Client: How does a binder grip a surface where exposed hydrophobic side chains lie among charged ones? The target is a GIY-YIG nuclease family protein from Halomonas: MANSNIINFPDRSSLDSEFEEFWQECIEYQPDFSFARAKMLFNASPEEFFRNSGWVYVLGNQYLAENIYKIGLTTGRIERRMRQLYTTGVPGEFDCVHADWFSDCHHAESFIHNWLSEYRIEEGREFFQADLKAIDFAFMNYHAIGNPCPSHMVEQKIKRERYATKNELVNGIPIAWPTTLEMEVPF

My starting two-helix minibinder is: MSEEKYKRLYALYKKFKSKADEIEFLAYFLLDKSSDGDKEEIIELAEEGIEEIKKQFQKKVKEIMKEED

Folding the sequences together gives this model.
């Protein structure tokens, strides 16, 4: 009986190339994104890094009223998505005023849309009338409480490390974690 | 959103990010130095630390959002 169900995963070389393309897009659209953090996530699980991953973008249009933005997602290239949106139904080209990459961009878009729901122009549409400060905080809020926590990244590091030899112990290492947000006056 | 409220929320986020990064760095450092038997405890402590600062962040966001400008 022929084995017709062999599952092929991309080789590491192909995934390395895909990460480099992703990083070039980060330089353009999210220049404050940490390369070290992105590389660490990628190295922990290259295949998982790209599963469900993508951009949540904020698009402006000079011909729309002040503070009207389209907030959507793409698992591909942002420029390709903007070209797809340039149709006869719009008054001009969209411009990307903000974009963040997420390991689960569908979850991120849903969270951000919900946080901004009072600003939604029409139910069922991805257009919001909100100033950029409100939108920027929606993204920050997701990064803080909605995005997978760093412990997920630590777990992925352990998966990688199980293929390497380590003989060191944690004995004697302080376990006082920095778990308190210290107050500034008055915040 | 007022400029003052945004500045406070941004400062709170930066503080959260700094603390979360400290926990992540410490966890990675300890994992590089640990035996396999200790790694689950290190992950557990990191998760508990992150969850605690998430709760504090969320509470403070709610307080700031309720304030008059």
């Amino acid at each position: 009986m022929a084995n017709s169900n062999i599952i092929n995963f991309p080789d590491r070389s192909s995934l390395d190339s895909e990460f480099e393309e992703f990083w070039q897009e980060c330089i353009e659209y999210q220049p404050d994104f940490s390369f070290a953090r992105a590389k660490m996530l990628f190295n922990a699980s290259p295949e998982e890094f790209f599963r469900n991953s993508g951009w949540v973008y904020v698009l402006g249009n000079q011909y729309l009223a002040e503070n009207i933005y389209k907030i959507g997602l793409t698992t591909g290239r942002i420029e390709r998505r903007m070209r797809q949106l340039y149709t006869t139904g719009v008054p001009g080209e969209f411009d990307c005023v903000h974009a963040d990459w997420f390991s689960d961009c569908h979850h991120a878009e849903s969270f951000i849309h919900n946080w901004l729901s009072e600003y939604r122009i029409e139910e069922g549409r991805e257009f919001f009338q909100a100033d950029l400060k409100a939108i920027d905080f929606a993204f920050m809020n997701y990064h803080a409480i909605g995005n997978p926590c760093p412990s997920h990244m630590v777990e992925q590091k352990i998966k990688r490390e199980r293929y390497a030899t380590k003989n060191e112990l944690v004995n004697g290492i302080p376990i006082a974690w920095p778990t308190t947000l210290e107050m500034e006056v008055p915040f | 959103m007022s400029e003052e409220k945004y500045k406070r929320l941004y400062a709170l986020y930066k503080k959260f990010k700094s603390k979360a990064d400290e926990i992540e760095f410490l966890a990675y450092f300890l994992l590089d130095k640990s035996s396999d038997g200790d790694k689950e405890e290190i992950i557990e402590l990191a998760e508990e630390g992150i969850e605690e600062i998430k709760k504090q962040f969320q509470k403070k966001v709610k307080e700031i959002m309720k304030e008059e400008d």

Consultant: It has to cover the greasy patches while giving nearby charges a partner or access to water. All structures and outcomes here are computed, not measured. Substituted residues are the binder's, and their contacts are the target's. Each round is compared with the parent, the best design so far.

Client: Take Asp21 to Glu, Glu24 to Ile, Tyr28 to Lys and Asp32 to Tyr. Asp21 and Glu24 pair with Arg37, Tyr28 touches Met40, Val154 and Lys157, and Asp32 pairs with Lys157. Tighter or looser?

Consultant: Far looser, by prediction, with no reliable placement. Removing two salt bridges and putting lysine near Lys157 may both hurt.

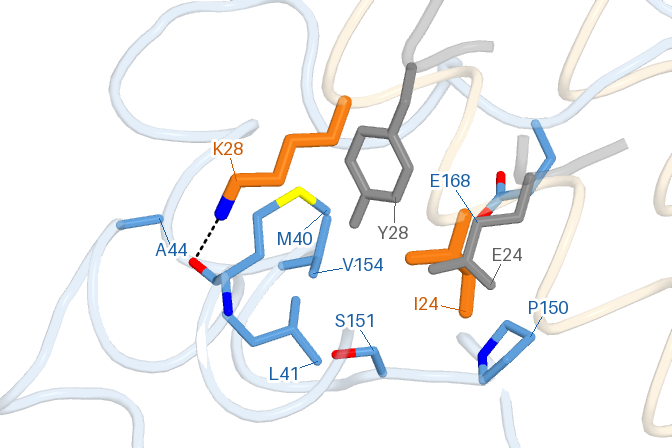
Tyr28 to Lys and Glu24 to Ile near target Met40, Pro150 and Val154, with old side chains gray, new ones orange and target residues blue. Only one of the repeated predictions is pictured each time, with dashes for its possible hydrogen bonds; the text goes by what most predictions agree on, which may be fewer bonds.

Client: How would binding shift with Tyr13 to Phe and Ile43 to Leu? Tyr13 rests against Met140, His143 and Ala144, and Ile43 against Ile158.

Consultant: It is expected to weaken greatly. Phe13 loses Ala144, while Leu43 adds Val154 and Glu155. The missing hydroxyl may matter, but neither substitution is tested alone.

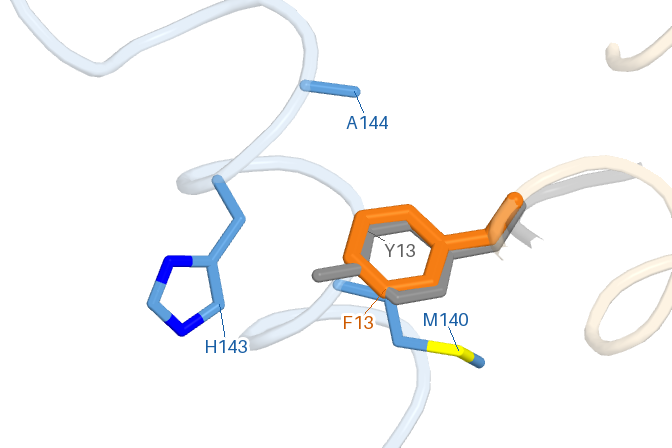
Tyr13 to Phe beside target Met140, His143 and Ala144.

Client: Consider Leu12 to Met, Ile23 to Asn, Leu26 to Met and Lys54 to Arg. Leu12 grazes Leu181, Ile23 and Leu26 cover Trp177, Ile23 also meets Pro178, and Lys54 touches Ile145. Better, worse or a tie?

Consultant: Much worse in the model, which finds no convincing pose. Polar asparagine is plausibly a poor cover for tryptophan and proline rings.

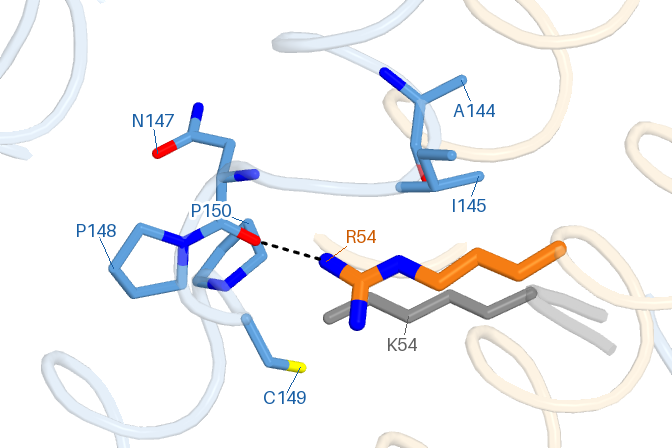
Lys54 to Arg near target Ala144, Ile145 and Asn147.

Client: Are Leu9 to Arg, Ser35 to Val, Lys54 to Glu and Gln58 to His harmful? Leu9 contacts Phe137, loop residue Ser35 has no regular partner, and the other two touch Ile145.

Consultant: Yes, the predicted harm is large and the pose uncertain. One suspect is arginine's charge where leucine covers an aromatic ring.

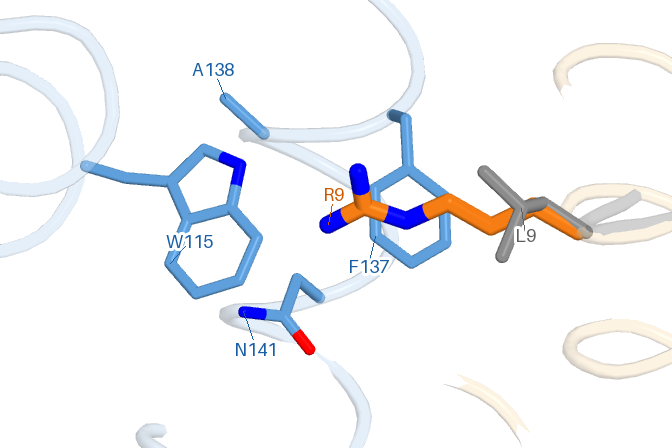
Leu9 to Arg near target Trp115, Phe137 and Asn141.

Client: Are Tyr10 to Lys and Glu47 to Ala an improvement? Tyr10 lies against Met140, and Glu47 hydrogen-bonds to Ser151.

Consultant: Yes, a predicted improvement, so both enter the parent. Lys10 still meets Met140, presumably through its hydrocarbon stem, while Ala47 only brushes Ser151. That hydrogen bond seems dispensable, though the contacts don't explain the gain.

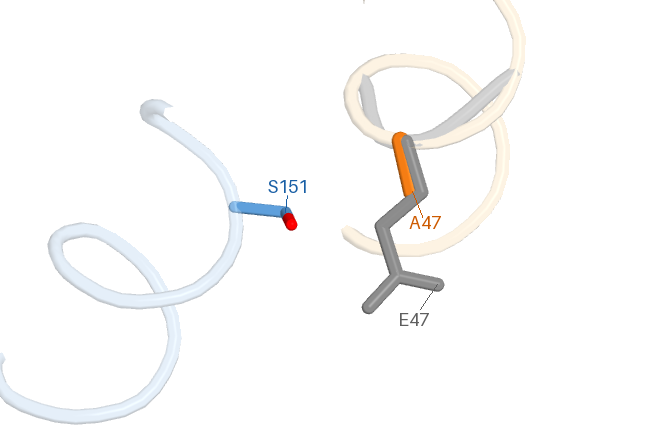
Glu47 to Ala beside target Ser151.

Client: Do Glu24 to Asp and Gln56 to Glu tighten or loosen binding? Glu24 pairs with Arg37 and touches Pro150; Gln56 hydrogen-bonds to the backbone of Thr179 and Leu181.

Consultant: They loosen it, the model says, and the binder moves. Asp24 keeps the salt bridge and bonds to Ser151's backbone, but Glu56 loses its hold. Glutamate lacks glutamine's hydrogen-bond donor, which may explain that loss.

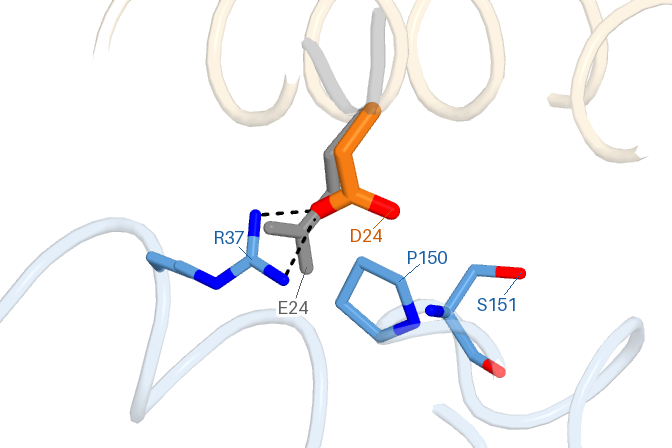
Glu24 to Asp with target Arg37, Pro150 and Ser151.

Client: How would binding respond to Glu3 to Asp with Glu24 to Asp? The glutamates pair with Lys133 and Arg37, respectively.

Consultant: A steep weakening is predicted. In a shifted pose, Asp3 keeps its bridge but Asp24 hardly reaches Arg37. Both Asp24 variants move, suggesting that length matters alongside charge.

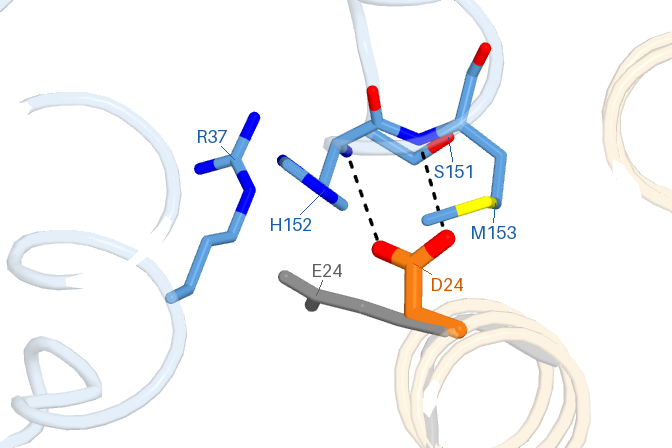
Glu24 to Asp near target Arg37, Ser151 and His152.

Client: How do you rate Glu3 to Lys, Phe16 to Gln, Glu24 to His and Ala27 to Val? Their present partners include Lys133, Ala144, Arg37 and Trp177, in that order.

Consultant: Far worse, as modelled, in a different pose. Gln16 retains Ala144, but Lys3 loses its partner, His24 meets Cys149 and Pro150, and Val27 leaves Trp177. Two lost salt bridges and extra bulk at 27 could each contribute.

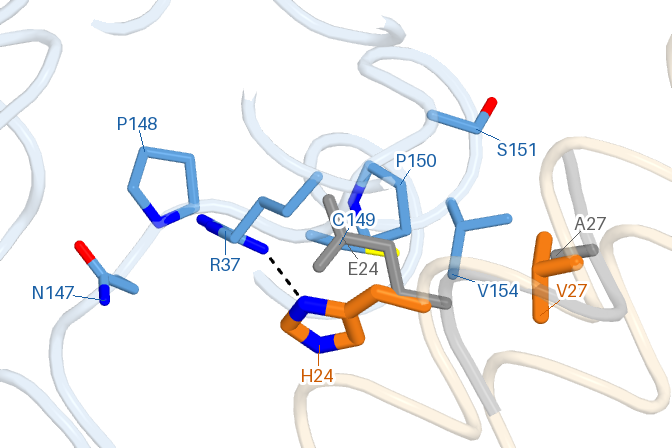
Glu24 to His and Ala27 to Val near target Arg37, Cys149, Pro150 and Ser151.

Client: Would Glu4 to Asp, Phe16 to Tyr, Glu22 to Ser and Ile42 to Thr do harm? Glu4 skims Phe187, Phe16 contacts Ala144, Glu22 meets Pro178, and Ile42 grazes Trp177.

Consultant: Yes, severe harm is expected. None keeps a lasting contact, and the shifted binder's Ile23 and Leu26 leave Trp177. Uncovering that ring is probably costly.

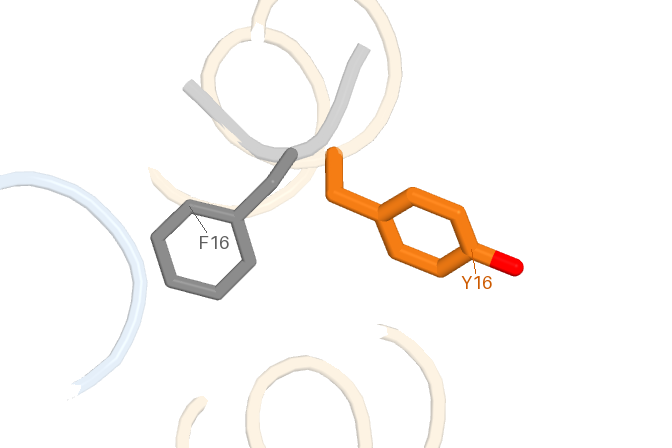
Phe16 to Tyr, with no target residue close enough to draw.

Client: Do Leu9 to Tyr, Ala27 to Thr, Ala46 to Tyr and Ile50 to Trp improve things? Leu9 touches Phe137, both alanines Trp177, and Ile50 Cys149.

Consultant: No, the prediction is a big step backward. Tyr9 gains Met140 and a hydrogen bond to Asn141, but the pose slides: Thr27 loses contact, Tyr46 meets Cys149, and Trp50 only skims the surface. The alanines may be what lets Trp177 nestle close.

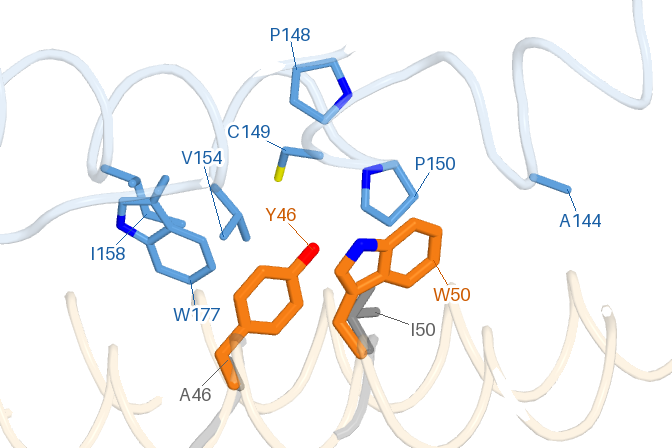
Ala46 to Tyr and Ile50 to Trp near target Cys149, Pro150 and Trp177.

Client: Lys19 lies along Leu181, and Glu24 pairs with Arg37. Is binding tighter or looser with Lys19 to Gln and Glu24 to Ala?

Consultant: Much looser, the calculation suggests, without a trustworthy pose. Alanine cannot pair with Arg37, a likely cost, although Gln19 may share the blame.

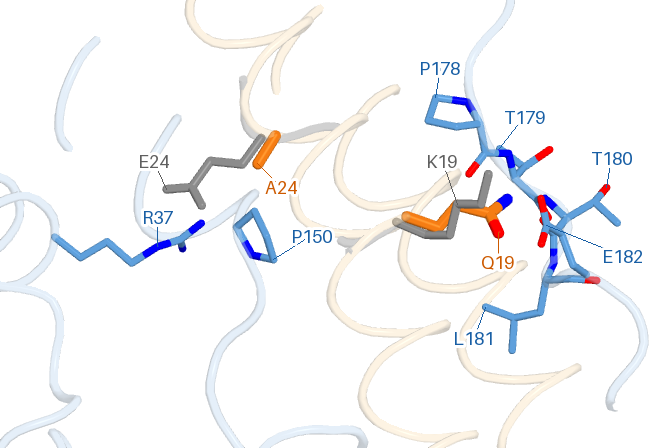
Lys19 to Gln and Glu24 to Ala near target Arg37, Pro150 and Leu181.

Client: How would binding change with Phe25 to Asp, Tyr28 to Leu, Lys39 to Arg and Ile43 to Leu? Phe25 has no regular partner, Tyr28 touches Val154 and Lys157, Lys39 meets Ile158, and Ile43 meets Val154 and Ile158.

Consultant: It is predicted to strengthen, and all four join the parent. Leu28 and Leu43 both sit against Ile158, Arg39 brushes Tyr163, and Asp25 stays clear. Leucines may suit this aliphatic patch, but the credit is shared. Leu43's presence here also makes Phe13 the likelier culprit in round two.

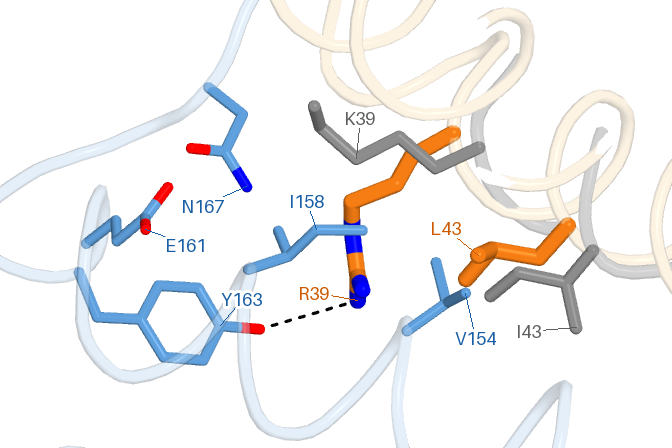
Lys39 to Arg and Ile43 to Leu near target Val154, Ile158 and Tyr163.

Client: What is your verdict on Phe16 to Tyr, Leu30 to Tyr, Gln58 to His and Ile64 to Thr? Phe16 touches Ala144 and Leu181, Leu30 Ile175 and Trp177, and Gln58 Ile145; Ile64 has no stable contact.

Consultant: Far worse by computation, with no dependable pose. The tyrosines may bring too much bulk and polarity to hydrophobic contacts.

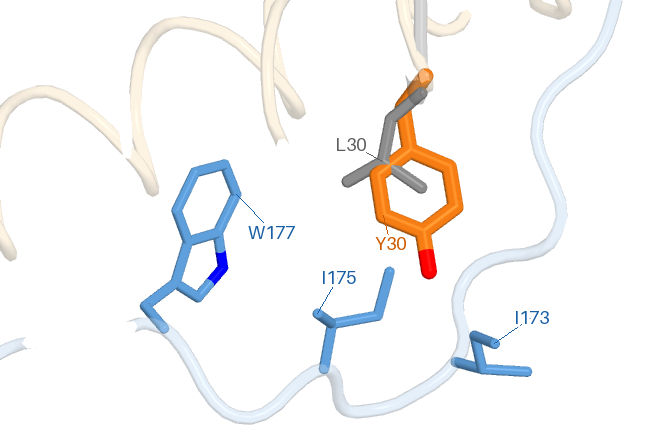
Leu30 to Tyr beside target Ile173, Ile175 and Trp177.

Client: Are Asp21 to Asn and Ser34 to Ala harmful? Asp21 pairs with Arg37, and the binder's Ser34 grazes Val170.

Consultant: Yes, they are predicted to hurt. The pose moves, Ala34 loses contact, and Asn21 touches the target's own Ser34. Neutral asparagine cannot form the salt bridge, a plausible cause.

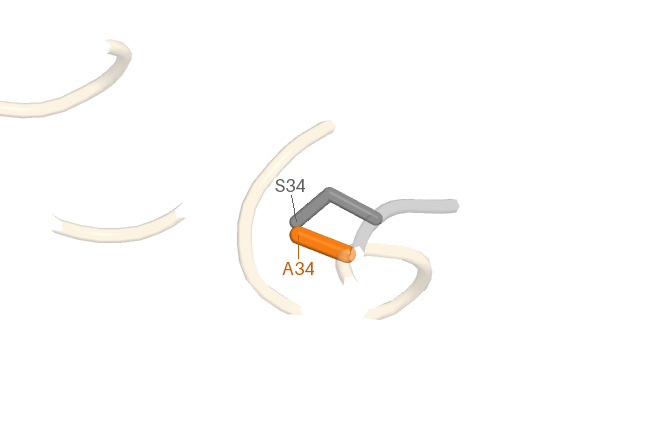
Ser34 to Ala, with no target residue near enough to show.

Client: Do Tyr13 to Phe and Leu30 to Lys improve on the parent? Tyr13 contacts Met140, His143 and Ala144, while Leu30 covers Ile175 and Trp177.

Consultant: No, they are a large predicted setback. The binder shifts, Phe13 again loses Ala144, and Lys30 keeps only Trp177. A charge probably suits that greasy patch poorly, and the missing hydroxyl remains suspect.

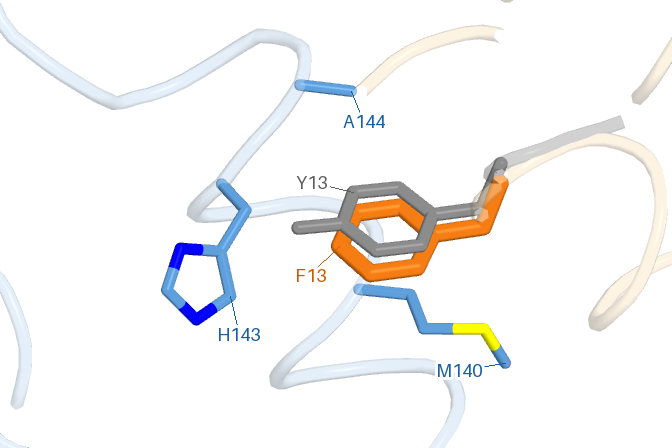
Tyr13 to Phe alongside target Met140, His143 and Ala144.

Client: Which design comes out best?

Consultant: The one from round twelve, carrying Tyr10 to Lys, Glu47 to Ala, Phe25 to Asp, Tyr28 to Leu, Lys39 to Arg and Ile43 to Leu. It is predicted to bind far better than the start, with a confidently modelled interface: MSEEKYKRLKALYKKFKSKADEIEDLALFLLDKSSDGDREEILELAAEGIEEIKKQFQKKVKEIMKEED

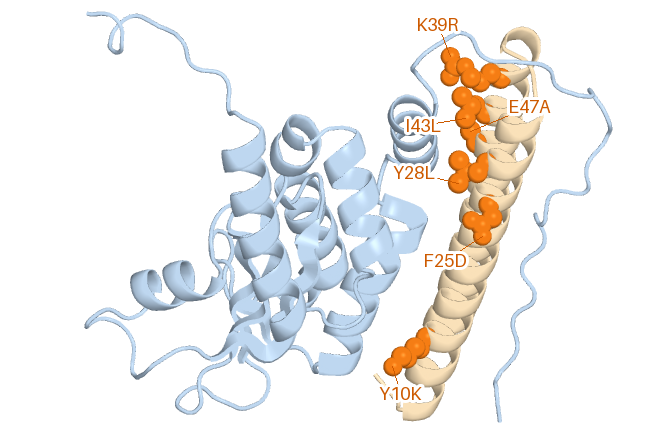
The whole final complex, target pale blue and binder pale orange, with side chains that differ from the start as orange spheres.

Client: So what does this target want?

Consultant: The predictions favor hydrophobic cover. The binder's Ile23, Leu26, Leu30 and Leu45 surround the target's Trp177, with small alanines at 27 and 46. Its leucines at 28, 31 and 43 meet Ile158, while Leu9, Tyr13, Phe16 and Phe57 cover the helix running from Phe137 to Ala144. Among polar contacts, they favor the binder's Asp21 and Glu24 against the target's Arg37, and its Gln56 against the backbone of Thr179 and Leu181.

They disfavor shortening or neutralizing those acids, crowding Trp177, putting polar or charged groups on the hydrophobic contacts, and removing the hydroxyl from the binder's Tyr13. Since substitutions always come in groups, each single-position preference remains an inference.